User: The target is an archaeal rhodanese domain-containing protein. Where does this 73-residue minibinder sit on it?

Target: MTKSFSDRVAEGKANHGTITPTELKEKIDADEAVTVVDVRDANALGEGIIPGAKNISLGTLFYKGDPQSAFHDKETFQSTDQSIVLTCAGGGQASIAASVLAEYGFTNVTILEGGTRGWSAEGLPTEDAE

Starting binder: GREEREALAQILQDSLDRFLRYMNRLARDAQEAGDEEGARILRQMIRVNKAENEPQQPIDLERKLAALAAARS

Structure prediction before any mutation:
């Protein structure tokens, strides 16, 4: 059975759930243990990232997110039960990334509703990507 | 040394191949479903992420492997 890209995005959101920018802001302000991962290509970050977010492009996530890989990013992906919020510009890449991390055993992955664009649209601050 | 670098390079290439197979399947599915815009978006994601991760010259590969090895430490 073939699926459109929008079907894949909707599946990702349904399977992993979403978090609103306001909810994420509240968690960050409360110092909750949450890891924000922005899966955009590094060249696409010119409008900024959510403060403290890690940029791990979708293509590199296939090894950086894999605990079995020699190139696993142990500092970002410390345990498979950690809280991870995925973002991109508007939503599609984050849904794919959620499926990738779930295949690697991550059990607490959510997708930022509206992406980083939605975060900015609510007036929340961004920082320059490093 | 050299044998470790070659093994790490193969691991990196295998990971890139998994990315390409996965994403190309999604793009093909979107095309077959008649979602031409979705297929175009997916193929653009493939191009951008492939260019970022595939070294263009041998020195670029060495630099990427060194950076990845340092991050592992």
């Amino acid at each position: 059975m073939t699926k459109s890209f929008s079907d894949r995005v909707a599946e990702g959101k349904a399977n992993h759930g979403t978090i609103t920018p306001t909810e994420l802001k509240e968690k960050i302000d409360a110092d909750e243990a949450v890891t924000v991962v922005d899966v955009r290509d590094a060249n696409a970050l010119g409008e900024g990232i959510i403060p403290g977010a890690k940029n791990i492009s979708l293509g590199t996530l296939f090894y950086k997110g894999d605990p079995q890989s020699a190139f696993h990013d142990k500092e970002t992906f410390q345990s498979t039960d950690q809280s991870i919020v995925l973002t991109c510009a508007g939503g599609g890449q984050a849904s794919i990334a959620a499926s990738v991390l779930a295949e690697y055993g991550f059990t607490n992955v959510t997708i930022l509703e509206g992406g980083t664009r939605g975060w900015s649209a609510e007036g929340l601050p961004t920082e320059d990507a490093e | 040394g050299r044998e470790e670098r070659e093994a790490l390079a193969q691991i990196l290439q295998d990971s890139l191949d998994r990315f390409l197979r996965y994403m190309n399947r999604l793009a093909r599915d979107a095309q077959e479903a008649g979602d031409e815009e979705g297929a175009r978006i997916l193929r653009q994601m493939i191009r951008v992420n492939k260019a970022e991760n595939e070294p263009q010259q041998p020195i670029d590969l060495e630099r990427k492997l060194a950076a990845l090895a340092a991050a592992r430490s």

Advisor: The site is largely helical, with adjoining loops. The binder's first helix runs from target Phe71 past Tyr63, Phe62 and Leu58 to Ile96 and Arg8. Its second helix covers target Phe5 and passes Asp41 and Gly59. All structures and binding outcomes here are computational estimates, with none measured. Each candidate is compared with the template, the best design so far.

User: What does glutamate in place of Ala69 do?

Advisor: The candidate ranks higher and becomes the template. Neither residue at this second-helix position steadily touches the target. Elsewhere, binder Tyr22 gains target Ile96 while binder Leu68 leaves target Phe71, among other shifts, so the benefit may be indirect.

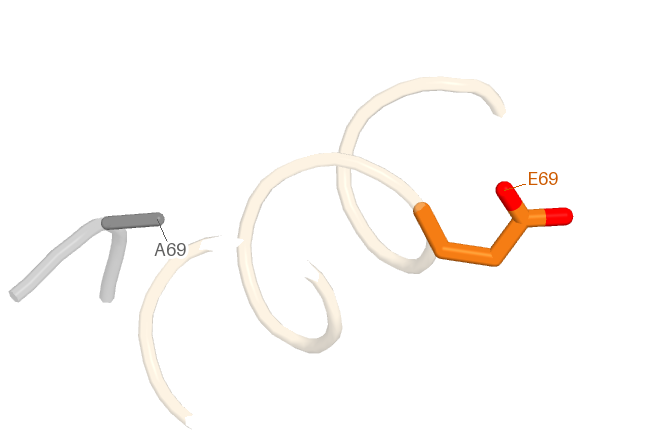
Glutamate (orange) in place of Ala69 (gray), with the old binder overlaid on the new pose and no target residue (otherwise blue) near enough to draw. Each close-up shows one of several predicted models, with close polar atoms joined by dashes; only those that persist from model to model count as bonds in the text.

User: And glutamate in place of Ile11?

Advisor: It is predicted to bind more weakly. This first-helix isoleucine rests against target Phe71, whereas glutamate hydrogen-bonds to target Ser69 and the Ala70 backbone. Those polar bonds apparently fail to repay the lost hydrophobic contact.

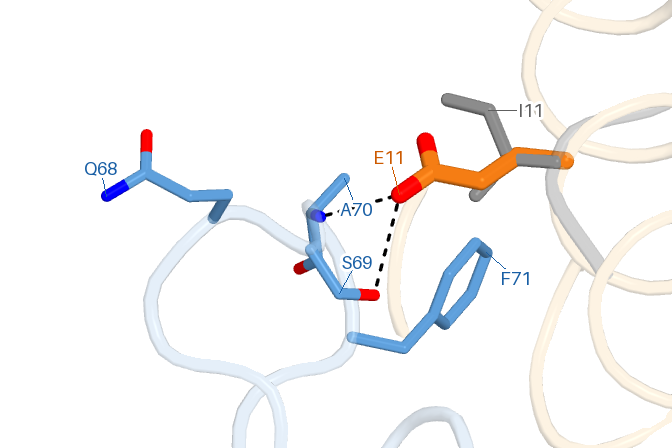
Glutamate in place of Ile11, with target Gln68, Ser69, Ala70 and Phe71.

User: What about proline in place of Leu26?

Advisor: The predicted effect is strongly negative. Leucine lies against target Arg8 and Ile96. The proline candidate cannot be placed reliably, so its contacts are unknown, but proline lacks a backbone amide hydrogen and probably disrupts the first helix.

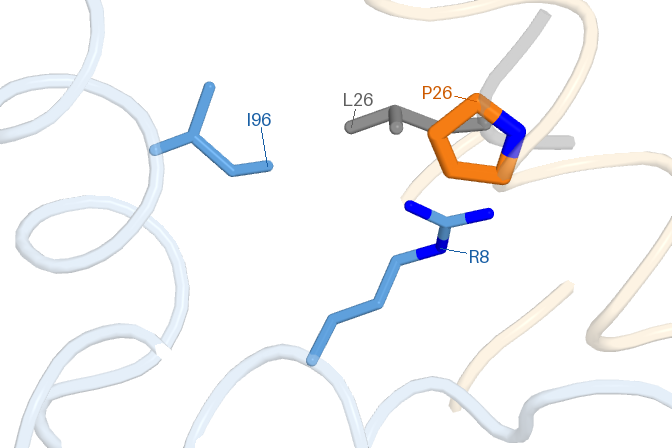
Proline in place of Leu26, with target Arg8 and Ile96.

User: How does glutamate in place of the binder's Lys64 fare?

Advisor: It ranks far lower. This second-helix lysine touches target Ala70 and Phe71 and hydrogen-bonds to the Ala70 backbone. Glutamate keeps Phe71, bonds to target Tyr63 and forms a salt bridge with the target's own Lys64. However, it leaves Ala70, and binder Asp60 loses Tyr63, which may outweigh the gains.

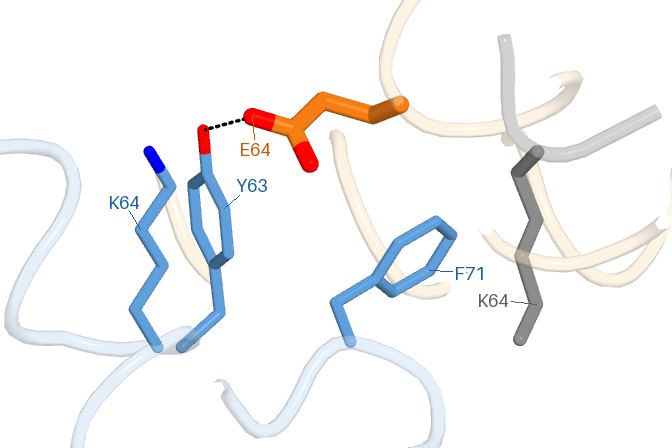
Glutamate in place of binder Lys64, with the old binder overlaid on the new pose, beside target Tyr63, Lys64 and Phe71.

User: What happens with methionine in place of Asn53?

Advisor: This candidate is predicted to bind much more tightly and becomes the template. Asparagine, on the second helix, touches target Gly59 and Thr60 and bonds to the Gly59 backbone. Methionine simply lies against Gly59, while binder Asn49 regains packing there and binder Glu52 regains a hydrogen bond to target Ser57. A flexible nonpolar chain plausibly suits the surface that glycine leaves open.

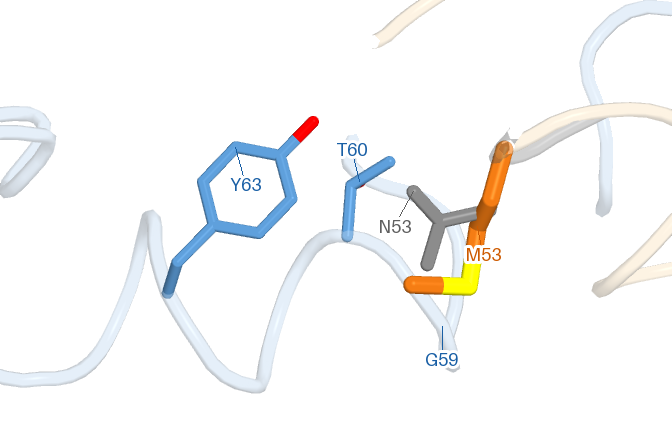
Methionine in place of Asn53, with target Gly59, Thr60 and Tyr63.

User: And tyrosine in place of Ser15?

Advisor: It ranks about the same, so serine stays. From the first helix, serine touches target Tyr63. Tyrosine also reaches target Phe62, Asp66 and Ser69, hydrogen-bonding to Asp66, but binder Lys64 loses its packing against target Ala70. The gains and losses may cancel.

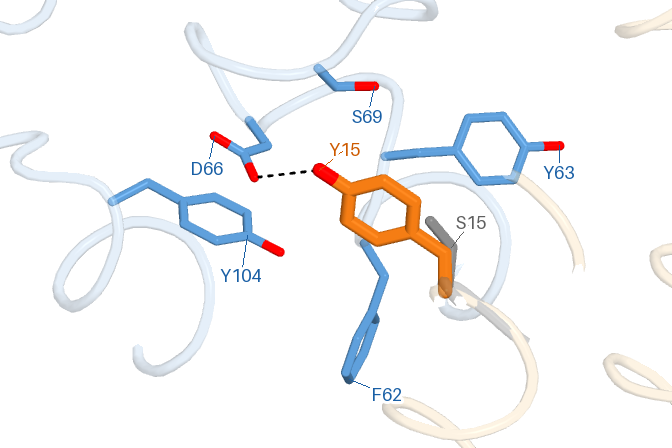
Tyrosine in place of Ser15, with target Phe62, Tyr63, Asp66, Ser69 and Tyr104.

User: What does glutamate in place of Pro55 do?

Advisor: The predicted effect is positive, and the edit joins the template. Neither residue makes a lasting target contact, but binder Ser15 now meets target Phe62, and binder Gln57 meets target Tyr63. Removing proline may let the second helix settle more favorably.

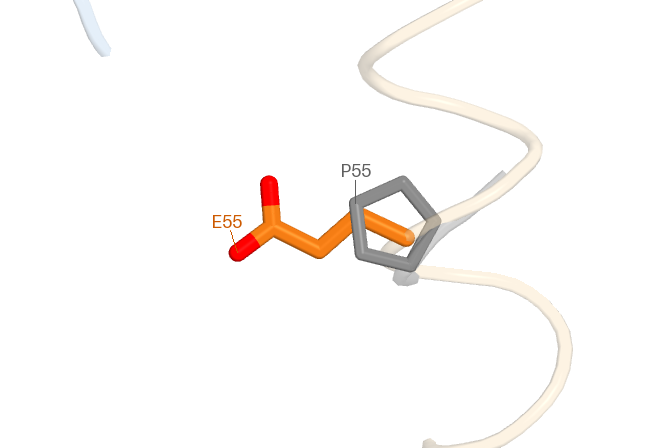
Glutamate in place of Pro55, with no target residue near enough to draw.

User: How about phenylalanine in place of Leu12?

Advisor: The candidate ranks lower. Both side chains reach from the first helix to target Tyr63 and Phe71. With the ring, however, binder Gln57 and Asp60 lose packing against Tyr63, and binder Ser15 leaves target Phe62. The extra bulk seems to unsettle its neighbors.

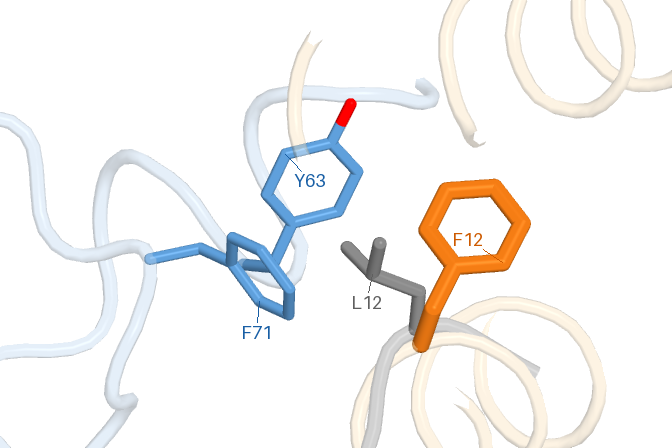
Phenylalanine in place of Leu12, with target Tyr63 and Phe71.

User: And threonine in place of Glu32?

Advisor: Predicted binding is essentially unchanged, and glutamate stays. Either residue touches target Thr2 from the end of the first helix, suggesting that this edge contact needs no charge.

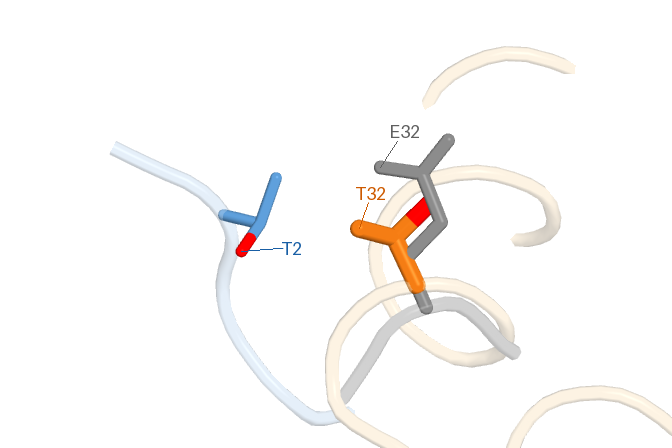
Threonine in place of Glu32, with target Thr2.

User: What comes of glutamate in place of Asp60?

Advisor: The predicted effect is neutral, so the template stands. The longer side chain on the second helix keeps the hydrogen bond to target Tyr63, reaches target Phe71 and forms a salt bridge with target Lys64. Binder Met53 and Gln57 lose Tyr63, perhaps offsetting those additions.

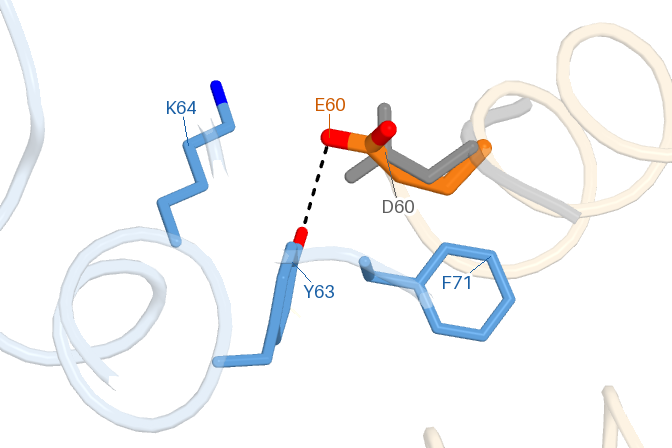
Glutamate in place of Asp60, with target Tyr63, Lys64 and Phe71.

User: What about tyrosine in place of the binder's Lys64?

Advisor: It ranks about level with the template and is not kept. Tyrosine gives up the backbone hydrogen bond but still covers target Ala70 and Phe71. Taken with the glutamate result, this suggests that covering the loop matters more than the bond or a positive charge.

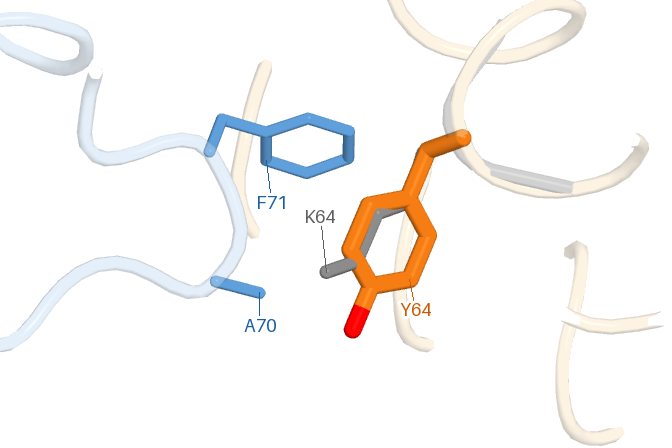
Tyrosine in place of binder Lys64, with target Ala70 and Phe71.

User: How does valine in place of Leu12 fare?

Advisor: It is predicted to bind more weakly. Valine keeps target Phe71 but falls short of target Tyr63. Binder Met53 also loses Tyr63, and binder Ser15 loses target Phe62, so leucine's reach appears to support the surrounding packing.

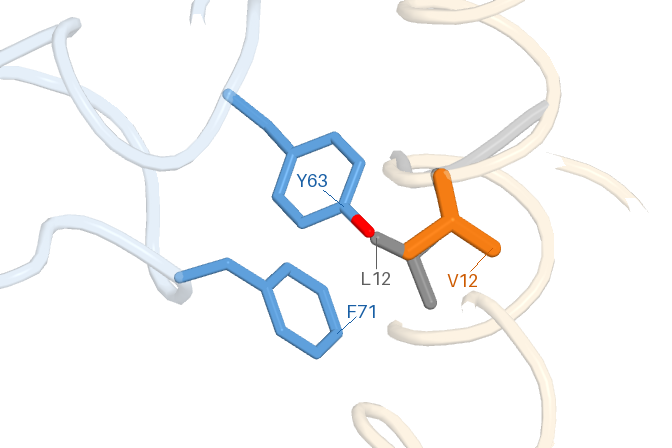
Valine in place of Leu12, with target Tyr63 and Phe71.

User: And phenylalanine in place of Leu26?

Advisor: The ranking hardly moves, and leucine stays. The ring meets the same target residues, Arg8 and Ile96. There seems to be room for a larger hydrophobic group compatible with the helix, but no reward for it.

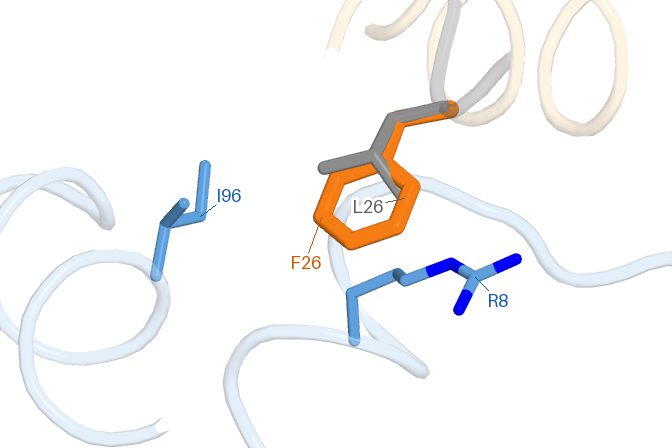
Phenylalanine in place of Leu26, with target Arg8 and Ile96.

User: What does alanine in place of Leu12 do?

Advisor: The predicted effect is negative. Like valine, alanine retains target Phe71 and loses target Tyr63. Phenylalanine, valine and alanine all separate binder Ser15 from target Phe62, suggesting that leucine's size and shape fit this aromatic patch best.

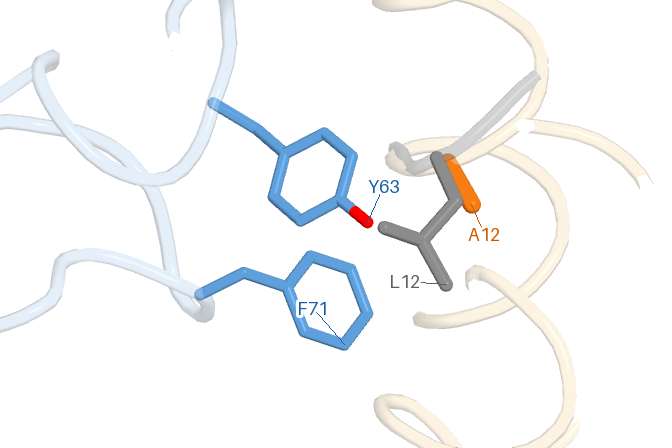
Alanine in place of Leu12, with target Tyr63 and Phe71.

User: How about arginine in place of Met53?

Advisor: This candidate ranks lower. In the current template, methionine touches target Gly59 and Tyr63. Arginine keeps Tyr63 but trades the Gly59 packing for a backbone hydrogen bond, and binder Arg18 loses its bond to target Phe62. Asparagine also bonds to Gly59 and trails methionine, so this spot probably prefers nonpolar contact.

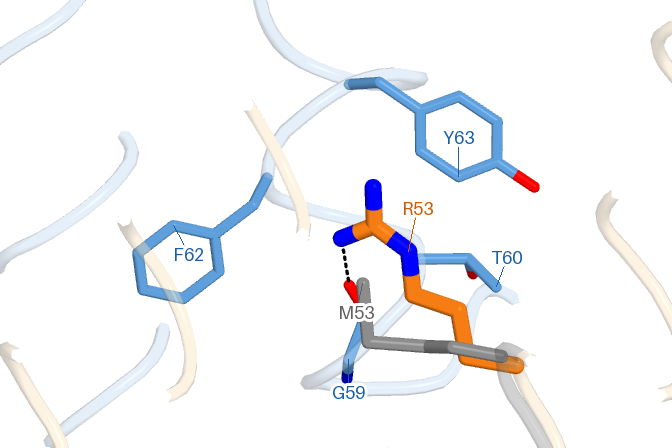
Arginine in place of Met53, with target Gly59, Thr60, Phe62 and Tyr63.

User: And aspartate in place of Ser15?

Advisor: It is predicted to bind more weakly. Aspartate keeps target Tyr63 but loses target Phe62, and binder Phe19 leaves target Leu58. Since the much larger tyrosine is tolerated, a charge beside these aromatic rings is a likelier problem than size.

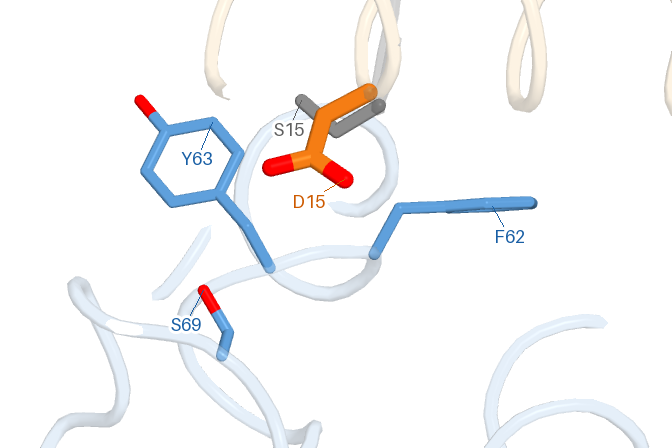
Aspartate in place of Ser15, with target Phe62, Tyr63 and Ser69.

User: What happens with tryptophan in place of Tyr22?

Advisor: It ranks about the same, so tyrosine stays. Both rings extend from the first helix onto target Phe62 and Val100, and tryptophan adds target Ser99 and Glu103. The contacts do not explain why that wider reach brings no gain.

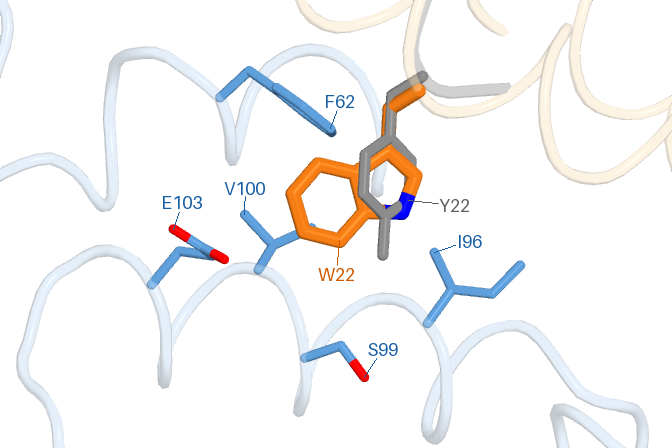
Tryptophan in place of Tyr22, with target Phe62, Ile96, Ser99, Val100 and Glu103.

User: Which design is best overall?

Advisor: It carries methionine in place of Asn53, glutamate in place of Pro55 and glutamate in place of Ala69. It ranks far higher than the start, and its interface is predicted with confidence.

Final binder: GREEREALAQILQDSLDRFLRYMNRLARDAQEAGDEEGARILRQMIRVNKAEMEEQQPIDLERKLAALEAARS

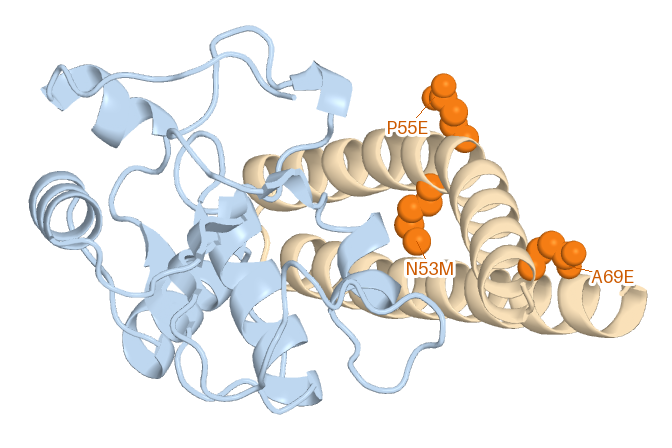
The whole final complex, with the target pale blue, the binder pale orange and the side chains that differ from the start as orange spheres.

User: What does this target want from a binder?

Advisor: The predictions favor nonpolar cover over target Gly59, Tyr63 and Phe71, supplied by methionine at binder position 53, leucine at 12 and isoleucine at 11. Binder position 15 accepts uncharged serine or tyrosine, 22 tyrosine or tryptophan, 26 leucine or phenylalanine, 60 either acidic residue, and 64 lysine or tyrosine. Away from direct contact, glutamate is favored at 55 and 69.

The modelled interface also rests on binder Phe19 and Met23 against target Leu58, binder Ile41, Leu42 and Met45 around target Phe5, and a salt bridge from binder Asp29 to target Arg8, although no edit tests these.

In the binder, the predictions argue against proline at 26 or 55, acidic residues at 11, 15 or 64, polar residues at 53, and resizing Leu12. They tend to favor preserving the packing around the target's aromatic rings over adding hydrogen bonds or salt bridges at its expense.